# Mutational analysis of a nanobody designed against UPF0102 protein HMPREF9443_01567

The target was UPF0102 protein HMPREF9443_01567 from Phascolarctobacterium.

Target sequence: MSTPSRSSLGKYGEDFACRYLQNMGYKLLARNFRCHRYGEIDLIVEKSGCISFIEVKTRASTRFGRPIEAVTPAKQRKIHRCAEYYLQCRGLLEQPPVLSFDVVEIIIESTAAISIRHWPHCF

Starting nanobody (VHH), numbered sequentially rather than by an antibody scheme: QLQLVESGGGLVQAGGSMRLSCAASGFSSGSLMGWHRQAPGKQRELVAKILLFYETYDDSVKGRFTISRDNTKNTVYLQMNSLKVEDTAVYYCAALRRRRNKTKTYWGQGTQVTVSS

Backbone model:
């Protein structure tokens, strides 16, 4: 069984992260939200009045327990600007909800074991 | 532990400038943060607030005050230019945080700004 391409692995991981978050009680607000100048947010979800902007990190790992990779400062700024655009589109900037910027890490093992870690307020 | 600690206040002549800082321990980049002020005998009023890059100002300070945020230092600033005697007040840093599925506003202890003619 061949290792999926990086593009296919990422989309597979995003599907898994979305289902995981929905099973945890999050409502999906948007997926692959494009912000033309600033890029894209993988998942936007809501729970209990908090809107969470999710960066999904998917890996095929040869080892369990690999440390989570930090979101670079440049990526953080792009996500923050894209989130602001989302809030503007929804008319939420004047009285915004509580916001969270999270990472969900998906590690896919060669034996189909999947590890999921959710890091709220990560950046 | 959540803390907001203001600094930078003091005495300044009218027309002068001053920069306030608010060190915000335990607050994330997604927190709505702002500055309020309370003059003697008056109610506390909003001066400026910031969410991400979006800044909002009370009309009385527009063009003179600038709010900014440095997420690497977890610090919010208020740059006050062209100060007037009526800007004299205790200035409070405020931050919004969700805790146990409830939204709560946190306040600092305040820093005095006095503008003399």
């Amino acid at each position: 069984m061949s290792t999926p391409s990086r593009s296919s692995l990422g989309k597979y991981g995003e599907d898994f992260a979305c289902r995981y978050l929905q099973n945890m009680g999050y409502k999906l607000l948007a997926r692959n939200f494009r912000c033309h100048r600033y890029g894209e947010i993988d998942l936007i979800v809501e729970k209990s009045g908090c809107i969470s902007f999710i960066e999904v990190k998917t890996r095929a790992s040869t080892r369990f327990g690999r440390p989570i990779e930090a979101v670079t400062p440049a990526k953080q700024r792009k996500i923050h600007r894209c989130a602001e655009y989302y809030l503007q589109c929804r008319g939420l900037l004047e009285q915004p909800p509580v916001l969270s910027f999270d990472v969900v890490e998906i590690i896919i093992e060669s034996t189909a074991a999947i590890s999921i870690r959710h890091w709220p307020h990560c950046f | 532990q959540l803390q907001l600690v203001e600094s930078g206040g003091g005495l300044v002549q009218a027309g002068g400038s001053m920069r306030l800082s608010c060190a915000a321990s335990g607050f994330s980049s997604g927190s709505l943060m702002g500055w309020h002020r309370q003059a003697p005998g008056k109610q506390r009023e909003l001066v400026a607030k910031i969410l991400l890059f979006y800044e909002t100002y009370d009309d009385s300070v527009k063009g003179r005050f600038t709010i900014s945020r440095d997420n690497t230092k977890n610090t919010v600033y208020l740059q006050m230019n062209s100060l007037k005697v009526e800007d004299t007040a205790v200035y409070y840093c405020a931050a919004l945080r969700r805790r146990r599925n409830k939204t709560k506003t946190y306040w600092g202890q305040g820093t005095q700004v006095t503008v003399s003619s």

All structures and binding effects described here were computed, not measured.

## Round 1

The starting binder received p.Phe53Trp in CDR2 and p.Arg98Tyr in CDR3. Phe53 had rested against the target's helical His80 and Arg81, and Arg98 against target Cys50 and Val98.

Evaluated against the target, the variant showed a large loss in predicted affinity, and the starting design remained the incumbent. No reliable binding mode emerged. The larger indole may have fitted the helix poorly, but the two mutations were not separated.

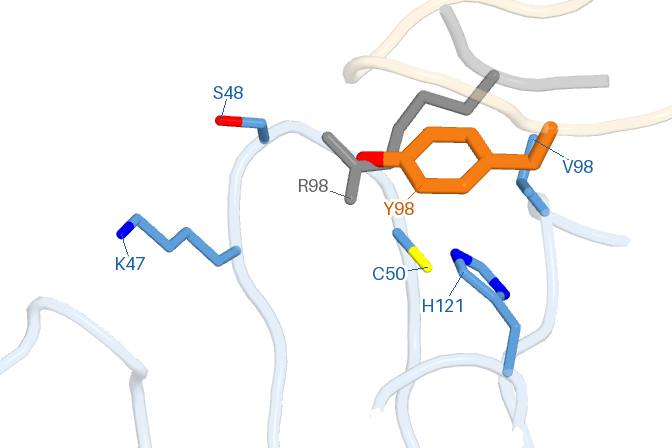
Binder p.Arg98Tyr is shown near target Cys50 and Val98, with the old side chain gray, the new one orange and target residues blue. The close-ups each come from a single predicted structure, whose polar contacts are dashed; the text counts only contacts that most of the models share.

## Round 2

This round combined p.Gly30Tyr in CDR1 with p.Leu51Phe and p.Tyr54Phe in CDR2. Gly30 had grazed target Leu99 and Phe101, while Leu51 contacted target Pro96 and Leu99. Tyr54 had leaned on target Leu93 and hydrogen-bonded to target Glu94 and, through its own backbone, Glu84.

The combination appeared to impair modelled binding severely and was discarded. The nanobody could not be placed with confidence. Crowding by the larger rings or loss of the Tyr54 hydroxyl could have contributed.

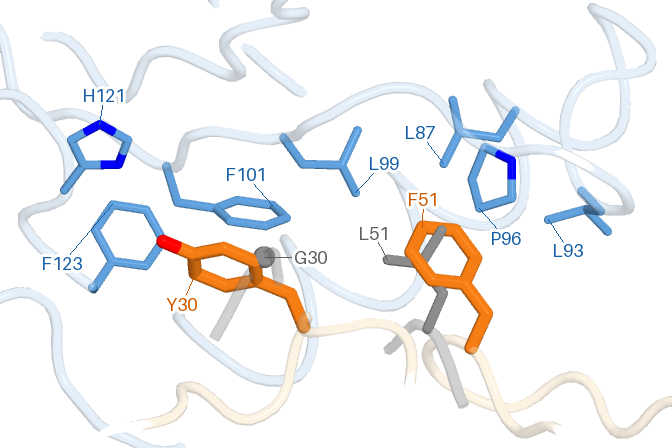
Binder p.Leu51Phe and p.Gly30Tyr are shown near target Pro96, Leu99 and Phe101.

## Round 3

The mutations were p.Phe53His and, in CDR3, p.Thr103Val. Phe53 had contacted target His80 and Arg81, and Thr103 had touched target Val98.

The predicted interface was plausibly less stable, so the incumbent stood. The variant's position on the target was uncertain. A smaller, more polar imidazole may have covered the helix less well than phenylalanine, although an effect of the valine could not be excluded.

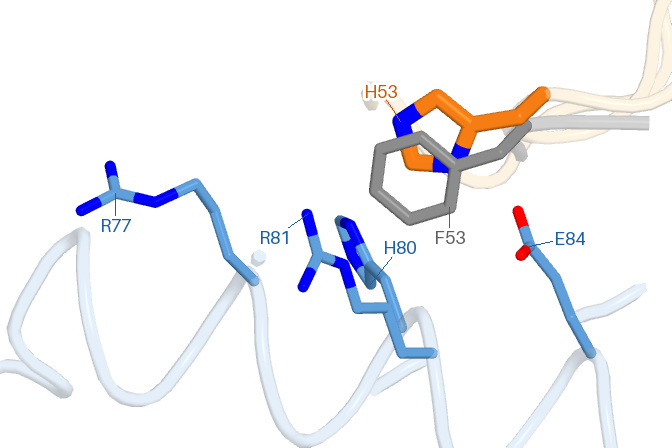
Binder p.Phe53His is shown with target Arg77, His80, Arg81 and Glu84.

## Round 4

Here p.Leu52Asn in CDR2 accompanied p.Asn101Gln in CDR3. Leu52 had nestled between the target's helix (His80, Ala83, Glu84) and strand (Leu99, Phe101), while binder Asn101 touched target Ser48.

The model suggested far lower affinity than before, and neither mutation was kept. No dependable complex was obtained. Asparagine is close to leucine in size, so its polar amide probably mismatched this largely nonpolar pocket.

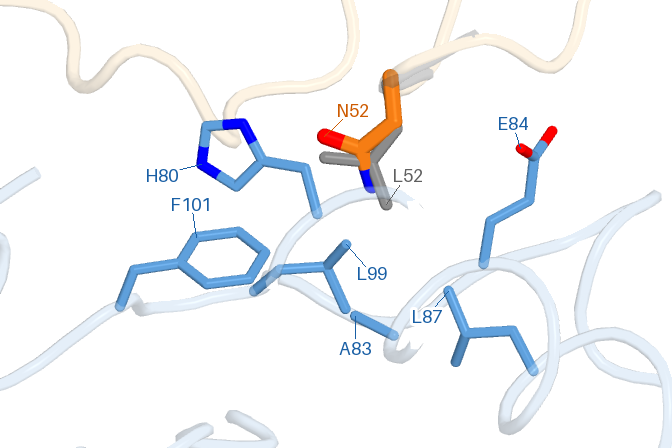
Binder p.Leu52Asn is superimposed on the earlier design's pose, among target His80, Ala83, Leu99 and Phe101.

## Round 5

CDR3 received p.Arg99Gly, p.Arg100Gly and p.Asn101Thr. Neither arginine had made a persistent target contact, and Asn101 had touched target Ser48.

With these mutations introduced, the computed verdict for binding was improvement, and the variant became the incumbent. None of the new residues engaged the target steadily, so contacts did not explain the gain. Reduced positive charge or greater loop freedom might have helped.

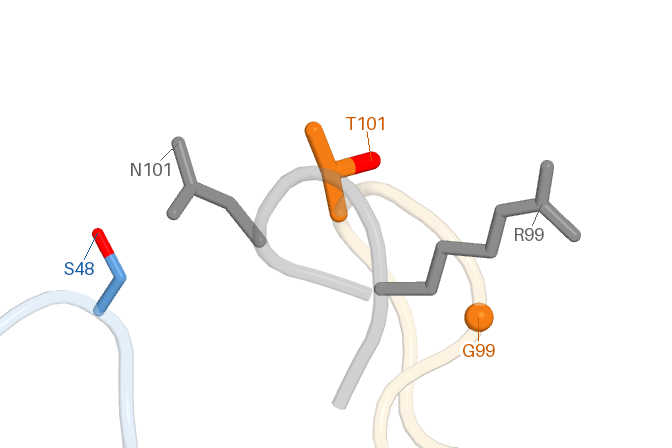
Binder p.Asn101Thr and p.Arg99Gly are shown with target Ser48.

## Round 6

The mutations were p.Ser29Tyr, p.Gly30His and p.Phe53Tyr. In the incumbent, Ser29 of CDR1 hydrogen-bonded to target His80 and the backbone of target Phe123. Gly30 brushed target Leu99 and Phe101, and Phe53 lay against target His80 and Arg81.

The variant showed essentially no change in predicted affinity and was not adopted. Tyr29 made no lasting contact, but His30 took over hydrogen bonding to both former partners of Ser29 and packed against target His80 and Phe101. Tyr53 retained target Arg81, and binder Lys49 gained a salt bridge to target Glu94. Gains and losses may have cancelled.

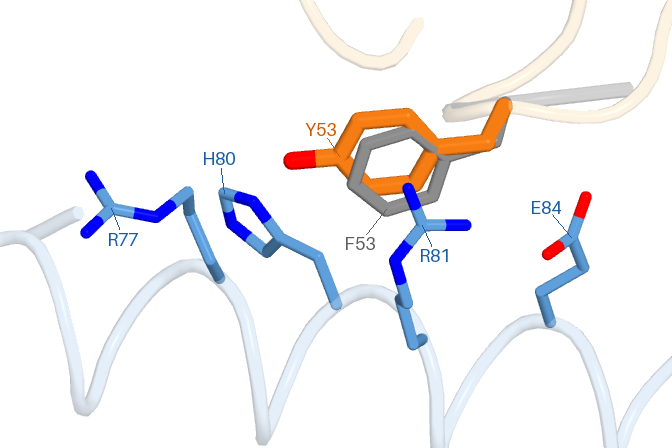
Binder p.Phe53Tyr is shown beside target Arg77, His80, Arg81 and Glu84.

## Round 7

Adjacent CDR2 residues were replaced through p.Leu52Ser and p.Phe53Gln. Leu52 had filled the pocket between the target's helix and strand, with Phe53 covering target His80 and Arg81.

The pair appeared to weaken predicted binding greatly and was dropped. The model found no convincing placement. Both mutations exchanged hydrophobic side chains for smaller polar ones, probably removing much of the nonpolar surface buried by CDR2.

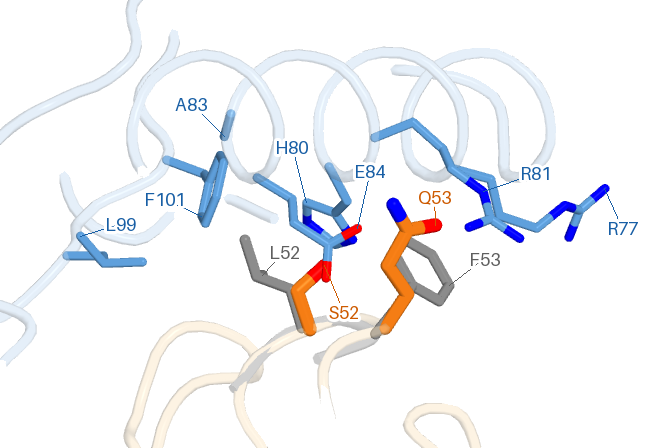
Binder p.Leu52Ser and p.Phe53Gln are overlaid on the earlier design's pose, near target His80, Arg81, Leu99 and Phe101.

## Round 8

This round paired p.Ser28Ile in CDR1 with p.Thr105Asp in CDR3. Ser28 had only skimmed target Leu99 and His121, and Thr105 had no consistent partner.

The modelled interface was plausibly more stable, and both mutations were carried forward. Neither new residue held a steady contact, but binder Phe27 now rested on target His121. Hydrogen bonds from binder Ser29, Lys49 and Tyr54 to target His80, Glu94 and Glu84, respectively, were lost. CDR1 may have settled more favorably, though the contacts gave no clear explanation.

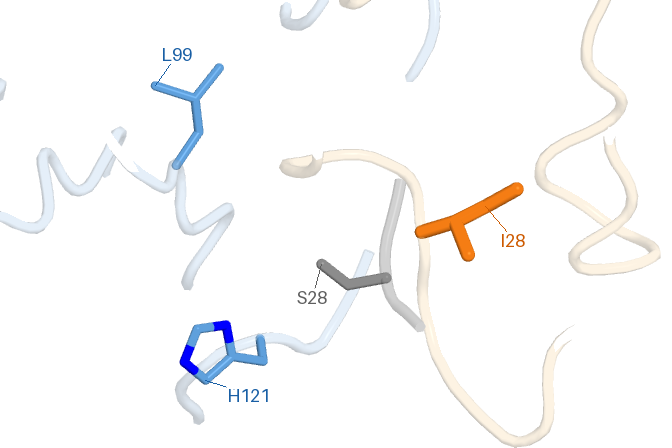
Binder p.Ser28Ile is shown with target Leu99 and His121.

## Round 9

The incumbent received p.Leu52Val, p.Tyr54Pro and p.Arg98Lys. Leu52 had occupied its pocket, Tyr54 had contacted target Leu93 and hydrogen-bonded to target Glu94, and Arg98 had scarcely reached target Pro96.

The model suggested that affinity fell far below the incumbent's, and the set was rejected. No trustworthy pose resulted. Valine may have been too short for the pocket, while proline removed the phenolic side chain and backbone NH at position 54 and could have distorted CDR2.

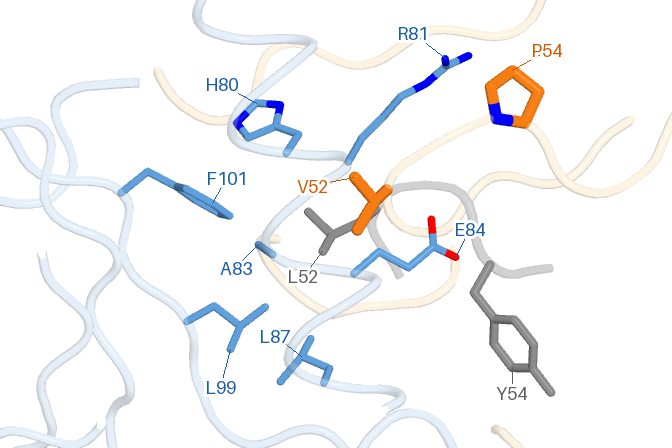
Binder p.Leu52Val and p.Tyr54Pro are shown near target His80, Glu84, Leu87 and Leu99.

## Round 10

CDR1 received p.Ser29Phe and p.Gly30Asn. Ser29 had hydrogen-bonded to the backbone of target Phe123, and Gly30 had shared a backbone-to-backbone hydrogen bond with target Leu99.

The predicted verdict for binding was severe impairment, leaving the incumbent in place. Phe29 lay on target His80, while Asn30 bonded to the target Leu99 backbone and contacted Leu99 and Phe101. Binder Leu51 and Tyr54 gained contacts, but Phe27 lost target His121 and Leu52 lost target His80. The new side chains may have displaced more valuable neighboring interactions.

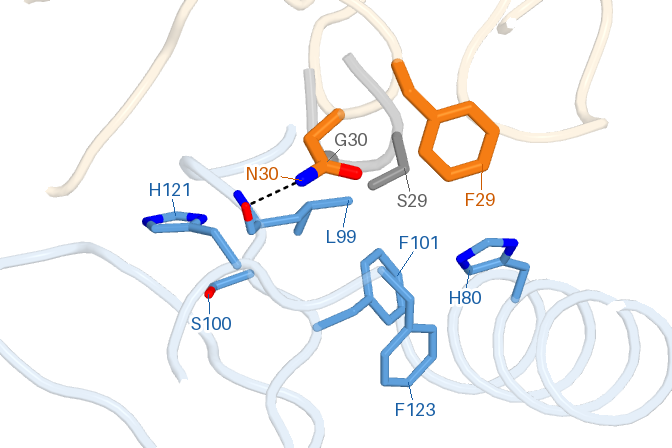
Binder p.Gly30Asn and p.Ser29Phe are shown with target His80, Leu99, Phe101 and Phe123.

## Round 11

The mutations were p.Gly30Ile and p.Leu52Tyr. Gly30 had paired through its backbone with target Leu99, which also lined the pocket holding binder Leu52.

Against the target, this variant showed a large loss in computed affinity and was set aside. Ile30 touched target Leu99 without the backbone bond. Tyr52 kept target His80, Glu84 and Phe101 and added a backbone hydrogen bond to Glu84, but lost Ala83 and Leu99. Binder Leu51 and Tyr54 also engaged target Glu84, whereas Phe27 left target His121. Tyrosine was possibly too large to sit where leucine had.

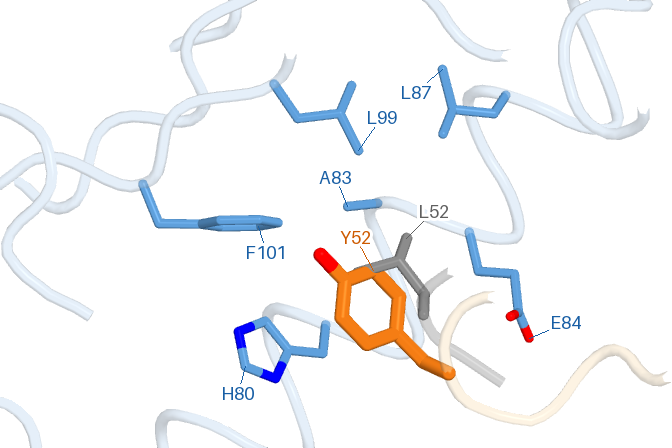
Binder p.Leu52Tyr is shown among target His80, Ala83, Glu84, Leu99 and Phe101.

## Round 12

This round combined p.Phe27Tyr with p.Arg98Tyr. Phe27 had lain against target His121 and Cys122, and Arg98 had made only glancing contact with target Pro96.

The pair appeared to improve modelled binding, and the variant became the incumbent. Tyr27 packed against target Ser100, His121 and Phe123 and hydrogen-bonded to the backbones of target Phe101 and Phe123. Tyr98 covered target Gln95 and Pro96. Binder Phe53 reached target Arg77, Tyr54 regained its backbone bond to target Glu84, and Ser29 lost its bond to target Phe123.

The Tyr27 hydroxyl probably anchored the ring to exposed backbone groups, and aromatic rings such as that of Tyr98 generally stack well on proline. Neither mutation could be credited alone.

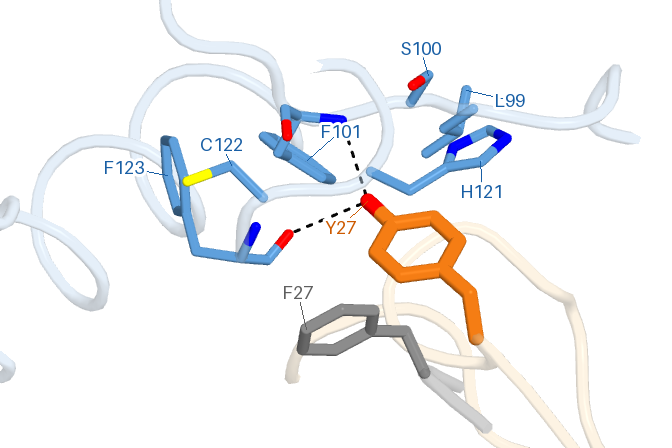
Binder p.Phe27Tyr is shown with target Ser100, Phe101, His121 and Phe123.

## Round 13

The incumbent received p.Tyr27Ser and p.Phe53Asp. Tyr27 had bridged the target's strand and C-terminal residues. Phe53 had covered target Arg77, His80 and Arg81, with a backbone hydrogen bond to target Glu84.

The predicted interface was plausibly far less stable, and both mutations were discarded. The binding geometry was unresolved. Serine was presumably too short to replace tyrosine, and aspartate, despite the nearby target arginines, may have been a poor substitute for aromatic packing.

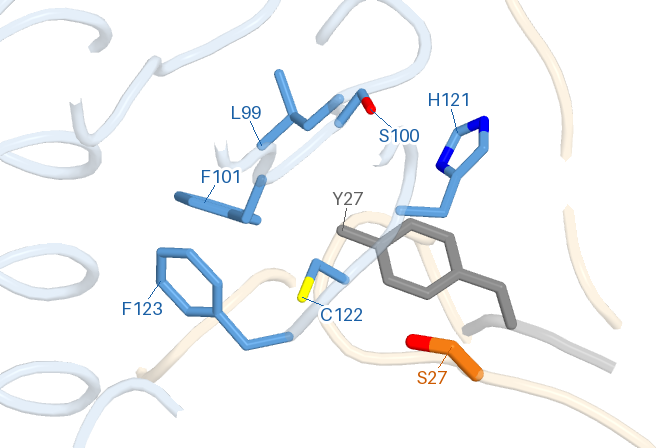
Binder p.Tyr27Ser is shown near target Ser100, Phe101, His121 and Phe123.

## Round 14

The mutations were p.Phe53Trp, p.Tyr98Leu and p.Thr101Asn. Phe53 had lain along the target helix and Tyr98 on target Gln95 and Pro96, while Thr101 had no regular partner.

The model suggested lower affinity than before, so the incumbent was retained. Trp53 contacted target His80, Arg81 and Glu84 and kept the backbone bond, but lost target Arg77. Leu98 barely reached the tyrosine's former partners, and Asn101 grazed target Ser48 and Gly49. Looser packing at position 98 or the altered ring position at 53 could have been responsible.

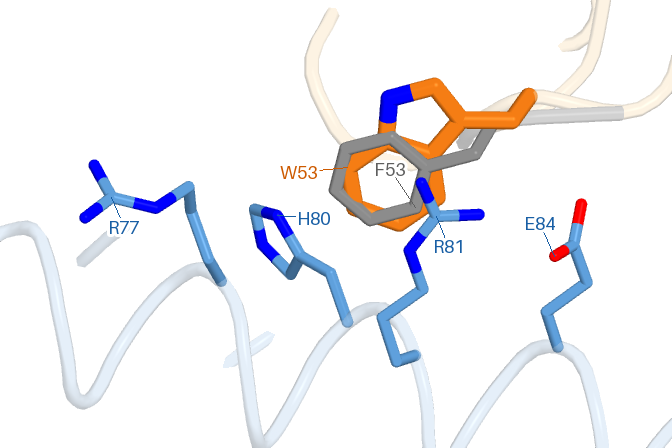
Binder p.Phe53Trp is shown beside target Arg77, His80, Arg81 and Glu84.

## Round 15

Here p.Phe53Tyr accompanied p.Gly100Pro. Phe53 had contacted target Arg77, His80 and Arg81 and bonded through its backbone to target Glu84. Gly100 had no stable target contact.

The computed verdict for binding was no appreciable change, and the incumbent stayed. Tyr53 kept only target His80 and Arg81, and Pro100 remained unengaged. Together with round 6, this suggested that position 53 tolerated tyrosine, which preserves the six-membered ring.

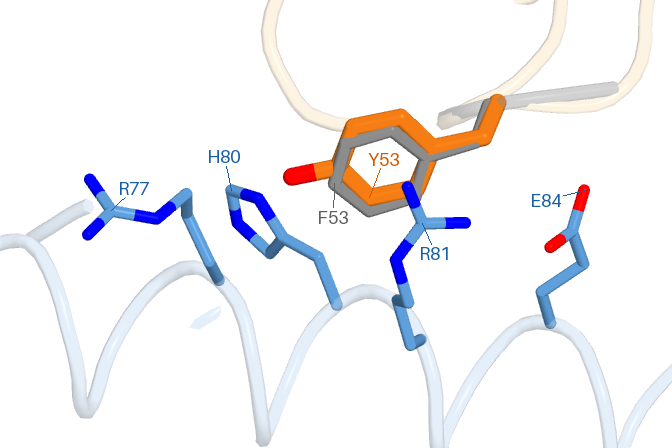
Binder p.Phe53Tyr is shown with target Arg77, His80, Arg81 and Glu84.

## Round 16

This round introduced p.Tyr27Lys, p.Ser29Asp and, in CDR2, p.Thr56Asn. Tyr27 had supplied ring packing and hydrogen bonds to the backbones of target Phe101 and Phe123. Ser29 had lightly touched target His80, Phe101 and Phe123, and Thr56 had brushed target Glu94.

The variant showed a large loss in predicted affinity and was not kept. Lys27 contacted only target His121, Asp29 grazed target Phe123, and Asn56 had no steady partner. Binder Phe53 also lost its backbone bond to target Glu84. Removal of the Tyr27 ring and hydroxyl was a likely contributor, though it was not tested alone.

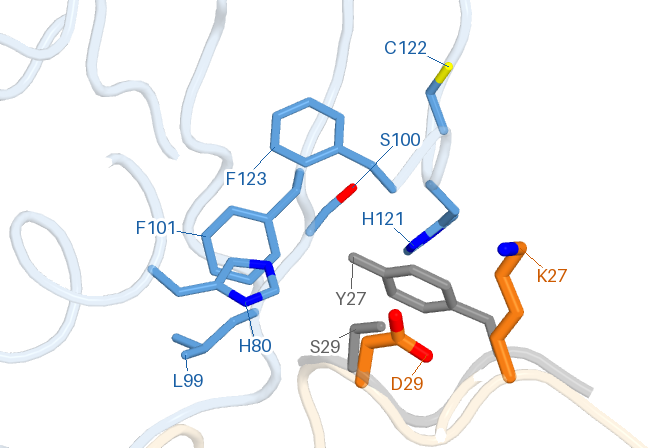
Binder p.Tyr27Lys and p.Ser29Asp are shown near target His80, Phe101, His121 and Phe123.

## Final design and target preferences

The round 12 variant was the best overall, with predicted binding far better than that of the starting design and a confidently modelled interface. It carried p.Phe27Tyr, p.Ser28Ile, p.Arg98Tyr, p.Arg99Gly, p.Arg100Gly, p.Asn101Thr and p.Thr105Asp.

Final sequence: QLQLVESGGGLVQAGGSMRLSCAASGYISGSLMGWHRQAPGKQRELVAKILLFYETYDDSVKGRFTISRDNTKNTVYLQMNSLKVEDTAVYYCAALRYGGTKTKDYWGQGTQVTVSS

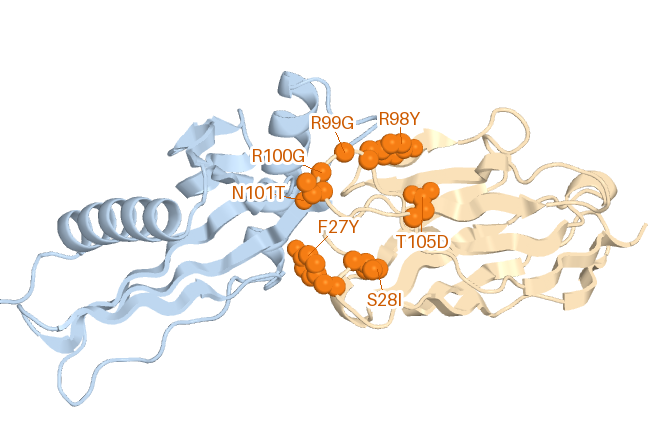
The whole final complex is shown with the target pale blue, the binder pale orange and side chains that differ from the start as orange spheres.

The predictions favored a hydrophobic CDR2 core: leucine at 52 between the target's helix and strand, phenylalanine or tyrosine at 53 along the helix, and Tyr54 beside target Leu93 and Glu94. Binder Leu32 and Leu51 against target Pro96, and Lys49 paired with target Glu94, surrounded this core. In CDR1, they favored Tyr27 for its packing and hydrogen bonds to the target backbone, and Gly30 for backbone pairing with target Leu99, although histidine at 30 was tolerated in one combination. In CDR3, the preferred design placed Arg97 on target Val98 and Tyr98 on target Gln95 and Pro96, followed by small uncharged residues.

Because mutations were always combined, these preferences remained inferences. The predictions argued against polar, shorter or bulkier replacements for binder Leu52, against tryptophan, histidine, glutamine or aspartate at 53, and against giving up tyrosine at 27 or 54.